User: Which surface of the target does this minibinder cover? The target is L-xylulose reductase from Caenorhabditis elegans.

Target: MPANYDFTDKRILVTGASQGIGKEICLSLAKAGAQVIAFARNEANLLSLVKETTSLRYTIIPIVGDVSANEEVLFKLIVPHFPIHGLVNNAGIATNHAIGQITQQSIDRTFAVNVRGPILIAQLVARNFVDRQIKGSIVNISSQAAIRPLDNHTVYCASKAALDMVTRCLANELGSQNIRVNSVNPTVVMTDMGRDNWSDPDKKKKMLDRMPIKRFAEVDEVVNAVLFLLSDNASMTTGSTLPVDGGFSNN

Starting binder: MSLYDRYVLEAAERKRRALAKADAGDFDNPEVRELARMLFGPGALADEEARREFIRKLRARLAELEAR

The predicted pose of the binder on its target:
Amino acid sequence: MPANYDFTDKRILVTGASQGIGKEICLSLAKAGAQVIAFARNEANLLSLVKETTSLRYTIIPIVGDVSANEEVLFKLIVPHFPIHGLVNNAGIATNHAIGQITQQSIDRTFAVNVRGPILIAQLVARNFVDRQIKGSIVNISSQAAIRPLDNHTVYCASKAALDMVTRCLANELGSQNIRVNSVNPTVVMTDMGRDNWSDPDKKKKMLDRMPIKRFAEVDEVVNAVLFLLSDNASMTTGSTLPVDGGFSNN
Amino acid sequence: MSLYDRYVLEAAERKRRALAKADAGDFDNPEVRELARMLFGPGALADEEARREFIRKLRARLAELEAR
């Protein structure tokens, strides 16, 4: 019997929701009965997502916003949707600069999106869990780059390592209140962008040579890990940083 | 009062006002229309069945917020 998750009566906030991994998380959660609050910058992509799922009777409710917004803006956007029962911090940006080419602006932007946003949103949502005695789950979409360096990704790697420490700190602080916090750490994922970015055979070979599983992950392989960690089936899993990387970070 | 507390209170009061107006049958009220679209999507008040479901869902949401 395949594993089936039931998120009926659960309201799950997903950031970075309009494309790629985030979109597929939204679709899978909604298929499993969740009311999905889909948070993303791109209004057109969000509205398209809502429109294409209306005939499926999926419940996907859009929030147009930026996770790097100030705290008051985030509260205004998110609090109306309380109570929230789960959070996926998936919004993120990758920055590719060699040492000597890193700018202050790229550092600030990367940390605002990849670290500060997740902290502020997790803090807000966790307070809602505590106030309502919700057994909540938070999943942070990190990267194998939090564990093993990537060339020309100093700022990105640093931001994802910081996000993994946020996972561990929040897990320690919230565990006694039945709130779990975990990371999923993918490597290259075969989104449309991933296929384009990794089409160069030499670049691809360098990555695959380190991976015991000699292929890049498909989007649903990451989504499956996220749904598991959000679900009650992961009730003793907290503070973890789960690689979904074909063994890349082990080598 | 913290920023969090202020926004939680304001969001709850907005829902209570909208529920009262919807119970009275006033689905043309801008506050009801805006809240329905925001929380449940653009078709939330499209027909009589949708309007009944809006009331049921909004009442349930307020009950969740007021529990404990």

Advisor: The binder's three helices cover a largely hydrophobic stretch of the target from Phe75 to Pro83, bordered by Glu71, Glu72, Arg11, Arg127 and Arg132. All structures and binding effects here are computed, with nothing measured.

User: What do M38L and L65K do in the first round?

Advisor: Binder Met38, in helix 2, rests on target Pro80, while binder Leu65, in helix 3, lies against target Phe82 and Pro83 and makes a backbone hydrogen bond to Arg132. The pair is predicted to be severely damaging, leaving no reliable binding pose. Lysine may suit that nonpolar patch poorly, but neither substitution is isolated.

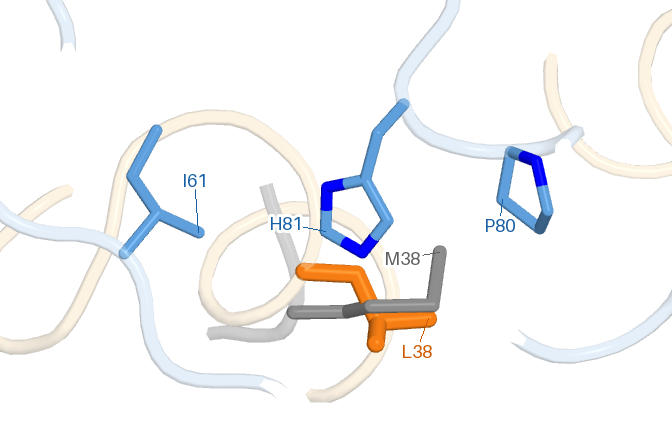
M38L is shown near target Ile61, Pro80 and His81, with the old side chain gray, the new one orange and target residues blue. Throughout, dashed lines are the polar contacts of just the one model drawn; the description keeps to bonds found in a majority of the models.

User: What about V8I with M38Q?

Advisor: Binder Val8, in helix 1, touches target Phe82, and the methionine meets target Pro80. This too is predicted to be very damaging. The binder cannot be placed with confidence, so there are no contacts to explain why.

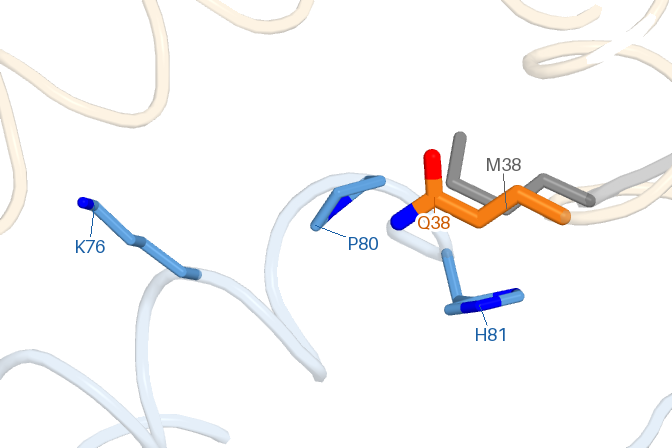
M38Q is shown with target Lys76, Pro80 and His81.

User: And L39H with F40H?

Advisor: In binder helix 2, Leu39 leans on target His81, and Phe40 grazes target Gln35 and Ile61. The histidines are predicted to be severely damaging. No dependable complex emerges, perhaps because polar rings disturb this helix's hydrophobic packing.

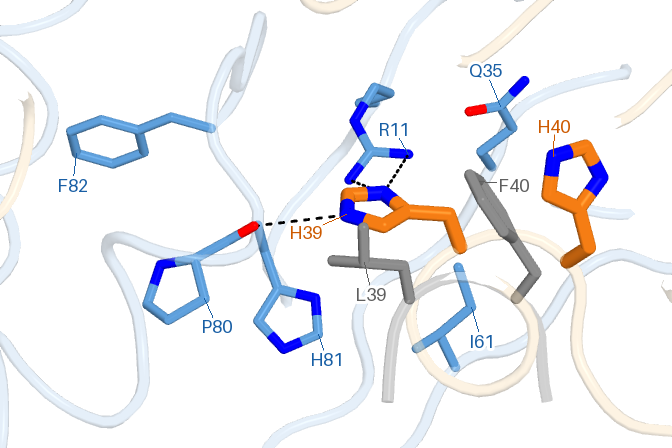
L39H and F40H are shown near target Gln35, Ile61, Pro80 and His81.

User: How do Y7H, M38L and R61K fare?

Advisor: Binder Tyr7 hydrogen-bonds to target Glu72 and covers Phe75, Lys76 and Val79. The methionine meets target Pro80, and binder Arg61, in helix 3, contacts target Arg11, Gln35 and Pro83. The round is predicted to be highly damaging, with the pose unresolved. Several contacts are altered at once, so the cause is unclear. The start remains the running best.

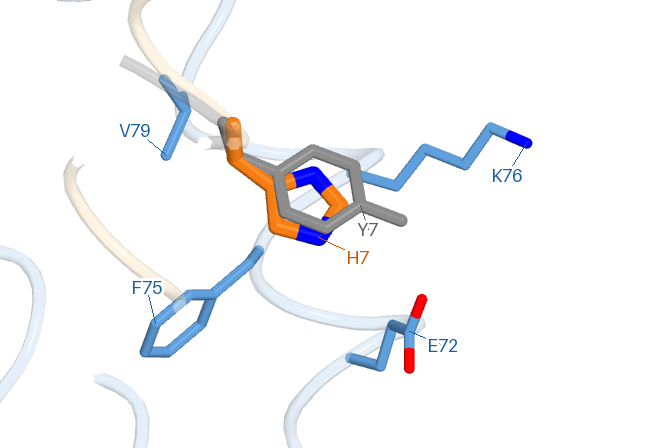
Y7H is shown with target Glu72, Phe75, Lys76 and Val79.

User: What happens with Y7L, V8I and K15M?

Advisor: All lie in binder helix 1. The tyrosine spans target Glu72 to Val79, the valine touches Phe82, and the lysine hydrogen-bonds to the backbone of Pro80. The set is predicted to be advantageous and becomes the running best.

Binder Leu7 gives up the hydrogen bond but still covers target Phe75, Lys76 and Val79. Binder Ile8 reaches target Val79 as well as Phe82. Binder Met15, Ala11 and Leu39 now gather around target Pro80, whose backbone bonds to binder Arg61, although binder Leu65 loses its packing. A closer hydrophobic fit around the proline plausibly helps, with the credit belonging to the set.

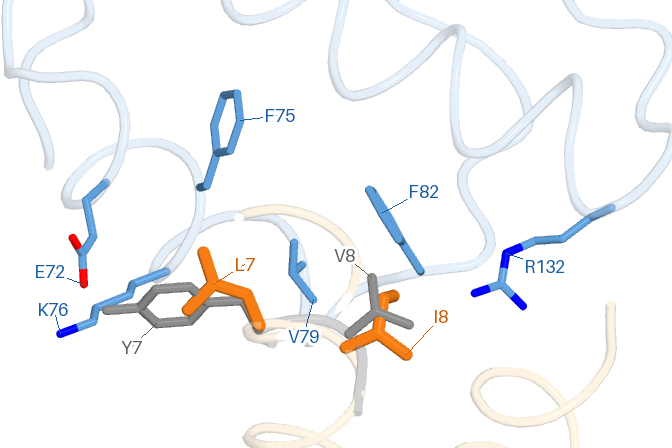
Y7L and V8I are shown near target Phe75, Lys76, Val79 and Phe82.

User: What do D5F and M38Q do to that design?

Advisor: Binder Asp5 forms a salt bridge with target Arg127, and binder Met38 still meets target Pro80. The pair is predicted to be tolerated, with essentially no change, and is not kept. The phenylalanine finds no lasting contact, the glutamine brushes target Ile61, Pro62 and His81, and binder Ile8 leaves target Phe82. The salt bridge seems dispensable here, and the effect of M38Q may depend on the surrounding sequence.

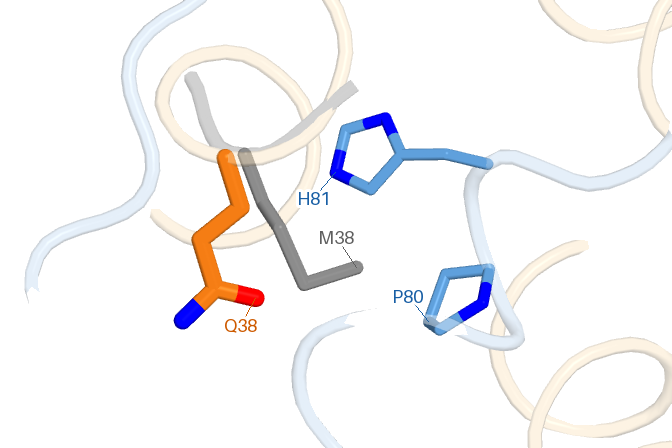
M38Q is shown beside target Pro80 and His81.

User: And L3Q with L9R?

Advisor: In binder helix 1, Leu3 lies against target Glu71, Glu72 and Phe75, while Leu9 has no regular target partner. Predicted to be advantageous, both substitutions are carried forward. Binder Gln3 hydrogen-bonds to both glutamates and still touches target Phe75. Binder Tyr4 gains packing against target Asp131, and binder Pro42 against target Pro62. An amide probably suits this acidic edge better than leucine, though binder Arg9, which makes no lasting target contact, could contribute indirectly.

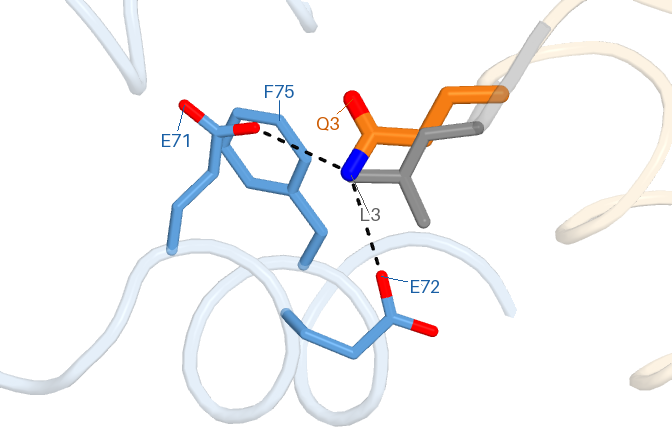
L3Q is shown with target Glu71, Glu72 and Phe75.

User: What about Y4L, D5N and R61L?

Advisor: Binder Tyr4 nestles among target Phe82, Leu124, Arg127, Asn128 and Asp131. The aspartate pairs with target Arg127, and binder Arg61 touches target Arg11 and bonds to the Pro80 backbone. The combination is predicted to be severely damaging, with no convincing pose. Losing a broad aromatic ring along with two polar links may remove too much support.

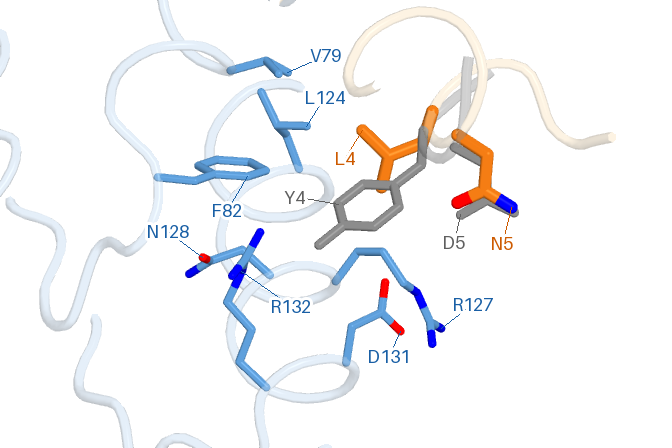
Y4L and D5N are shown near target Phe82, Leu124, Arg127 and Asp131.

User: How about A11I, M38S and R61V?

Advisor: Binder Ala11, Met38 and Arg61 all contact target Pro80, and the methionine also makes a backbone hydrogen bond to target His81. Replacing them is predicted to be highly damaging. The binder's placement becomes uncertain, possibly because the cradle around the proline is reshaped on several sides.

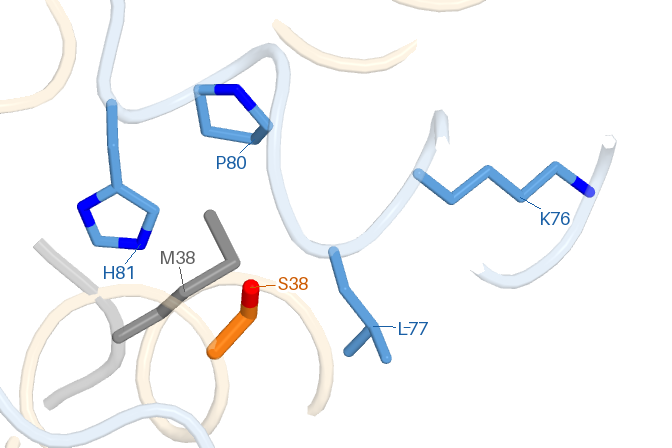
M38S is shown with target Lys76, Leu77, Pro80 and His81.

User: What do L35V and A60V do?

Advisor: Neither binder Leu35, in helix 2, nor Ala60, in helix 3, consistently touches the target. The pair is predicted to be advantageous and joins the running best. The valines also lack stable target contacts, but binder Arg61 gains packing against target His81 and a hydrogen bond to the Phe82 backbone. An adjustment within the binder may position that arginine better.

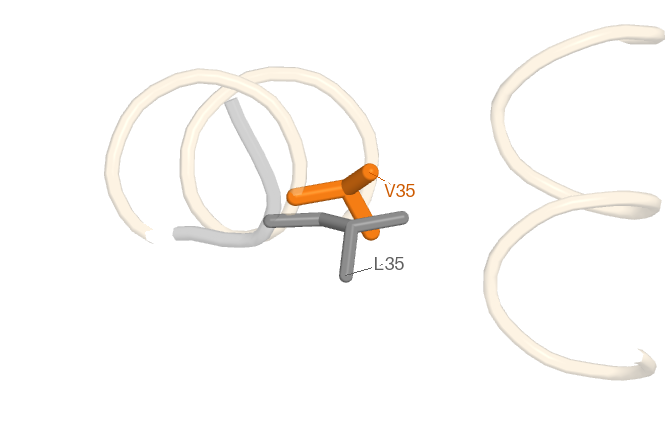
L35V is shown with no target residue near enough to draw.

User: And R6E, L7A and F40L?

Advisor: Binder Arg6 forms a salt bridge with target Glu72, the leucine covers target Phe75, Lys76 and Val79, and the phenylalanine skims Ile61. This round is predicted to be very damaging. The bridge disappears, binder Ala7 misses target Lys76, and binder Leu40 only grazes target Ile61. Binder Gln3 and Tyr4 lose contacts too. Charge repulsion and reduced bulk probably loosen helix 1.

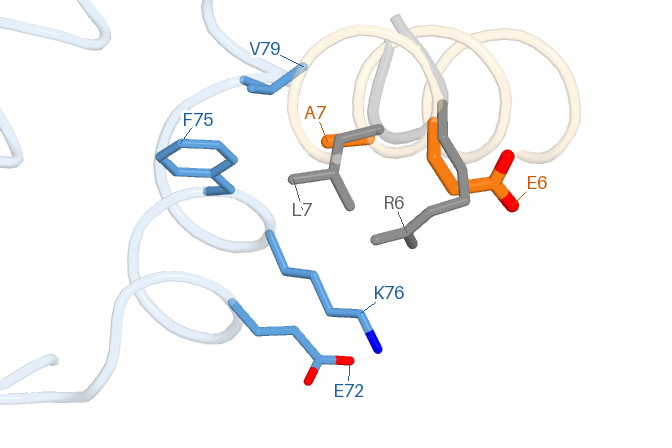
L7A and R6E are shown with target Glu72, Phe75, Lys76 and Val79.

User: What happens with M38Y and F40L?

Advisor: Binder Met38 contacts target Pro80 and His81, while binder Phe40 lightly touches target Ile61. The pair is predicted to be damaging. The tyrosine still meets target Pro80 and bonds to the Leu77 backbone, and the leucine skims Ile61, but binder Glu64 loses its salt bridge to target Arg11. The bulky ring may shift the binder, though F40L could share the blame.

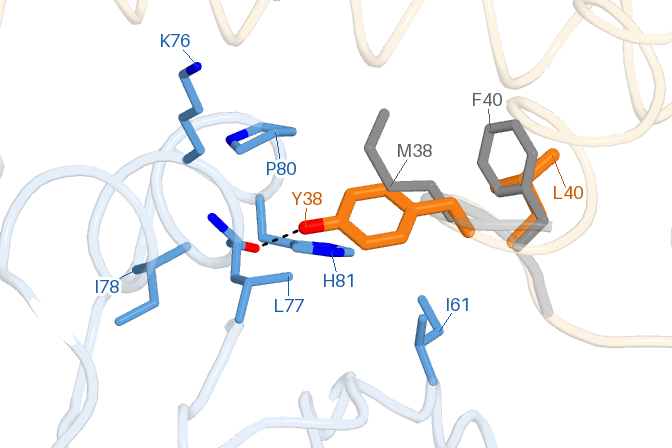
M38Y and F40L are shown near target Ile61, Leu77, Pro80 and His81.

User: How do L7Y, L39F and R61E fare?

Advisor: Binder Leu7 covers target Phe75, Lys76 and Val79, binder Leu39 meets target Pro80, and binder Arg61 bonds to the target backbone at Pro80, His81 and Phe82. Together the substitutions are predicted to be severely damaging, and no trustworthy pose remains. Glutamate might seem a match for nearby target Arg11, but it cannot donate hydrogen bonds to backbone carbonyls, which is one plausible cause.

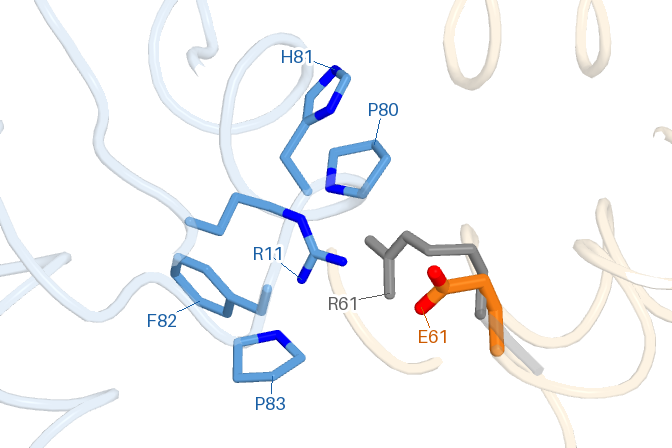
R61E is shown near target Arg11, Pro80, His81 and Phe82, with the variant laid onto the earlier design's pose.

User: What about A11I with L65I?

Advisor: Binder Ala11 touches target Pro80, and binder Leu65 meets target Phe82 and makes a backbone bond to Arg132. The isoleucines are predicted to be damaging. Both keep those contacts, yet binder Gln3 loses its bond to target Glu72, and binder Tyr4 its packing against target Asn128 and Asp131. Extra bulk beside the proline might nudge helix 1 aside.

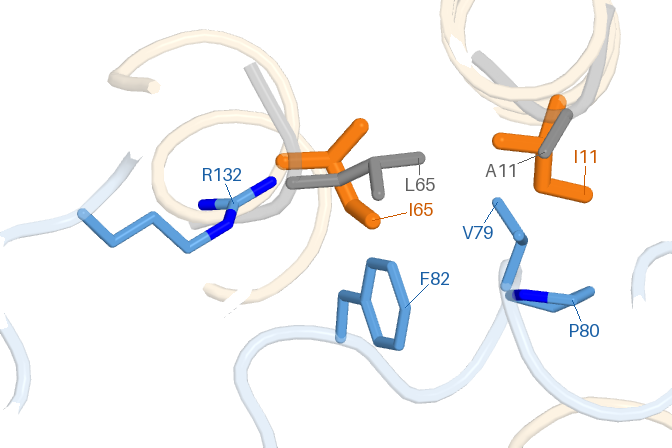
L65I and A11I are shown with target Val79, Pro80, Phe82 and Arg132.

User: And S2N with M15F?

Advisor: Binder Ser2, just before helix 1, brushes target Arg127, and binder Met15 rests on target Pro80. These are predicted to be tolerated, about level with the running best, which stays. The asparagine has no lasting partner, and the phenylalanine still covers the proline, though binder Met38 and Leu65 each lose a contact. Binder position 15 apparently accepts either large hydrophobic side chain.

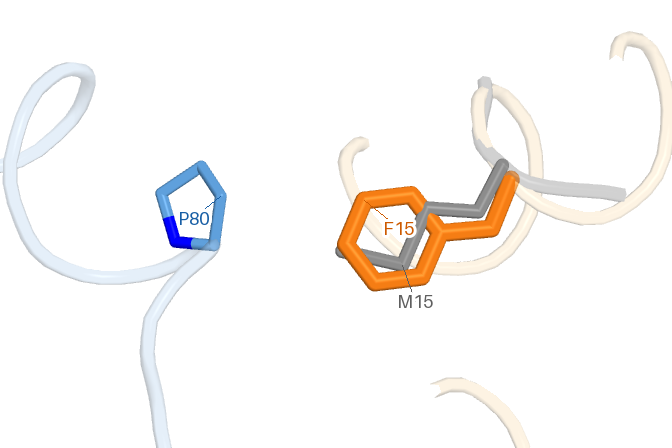
M15F is shown beside target Pro80.

User: What do E10M, M15F and R61K do?

Advisor: Binder Glu10 grazes target Lys76, the methionine covers target Pro80, and the arginine bonds to the target backbone from Pro80 to Phe82. The trio is predicted to be damaging. Binder Lys61 keeps those bonds and Phe15 its packing, but Met10 has no stable contact and Met38 loses its bond to target His81. Since M15F is tolerated earlier, suspicion falls on E10M or R61K, though the contacts do not settle it.

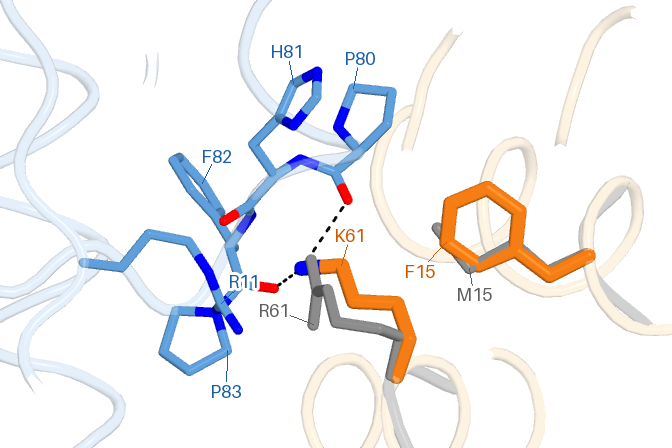
R61K and M15F are shown near target Arg11, Pro80, His81 and Phe82.

User: How about E10Q with R68L?

Advisor: Binder Glu10 skims target Lys76, and the binder's terminal Arg68 sits near the like charge of target Arg132. The pair is predicted to be damaging. The leucine lies against target Arg132, but the glutamine finds no partner, and binder Gln3 and Tyr4 lose contacts. Removing the glutamate may cost a weak attraction to target Lys76, although no round isolates it.

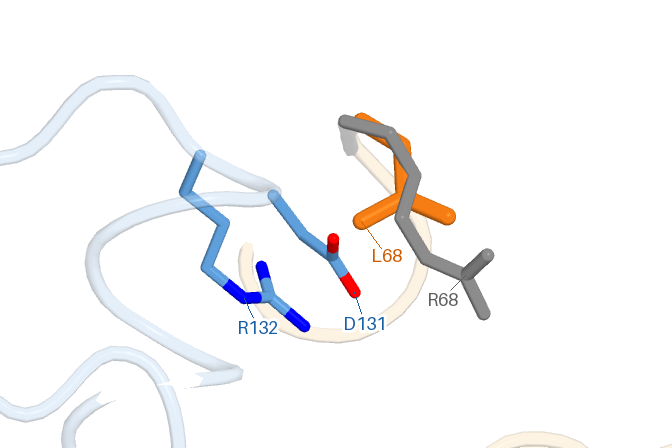
R68L is shown with target Asp131 and Arg132.

User: Which design is best overall?

Advisor: It carries L3Q, Y7L, V8I, L9R, K15M, L35V and A60V. Together they are predicted to be highly advantageous over the start, with a confidently modelled interface.

Final binder: MSQYDRLIREAAERMRRALAKADAGDFDNPEVREVARMLFGPGALADEEARREFIRKLRVRLAELEAR

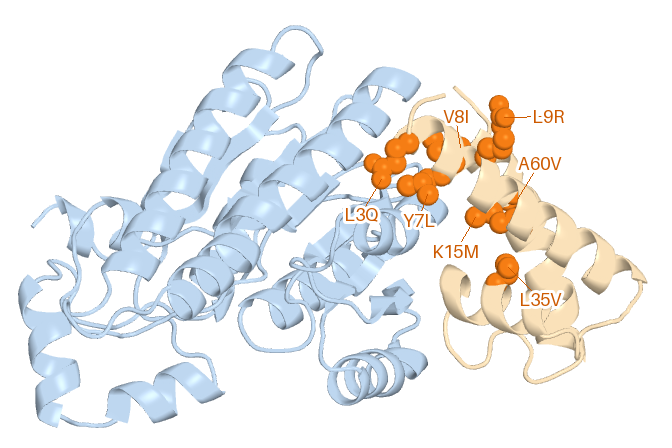
The final complex is shown with the target pale blue, the binder pale orange and side chains that differ from the start as orange spheres.

User: What does this target want from a binder?

Advisor: The predictions favor hydrophobic cover over target Phe75, Val79, Pro80 and Phe82, supplied by binder Tyr4, Leu7, Ile8, a small Ala11, methionine or phenylalanine at 15, Met38 and Leu39. At the acidic edge, they favor binder Gln3 donating hydrogen bonds to target Glu71 and Glu72, with binder Arg6 providing opposite charge. They also favor binder Arg61 bonding to the target backbone from Pro80 to Phe82, possibly helped by valines at binder positions 35 and 60.

Because substitutions come in groups, the warnings are inferences. On the binder, the predictions argue against acids at 6 or 61, shrinking Tyr4 or Leu7, extra bulk at 11 or 38, replacing Glu10, histidines at 39 and 40, and lysine at 65.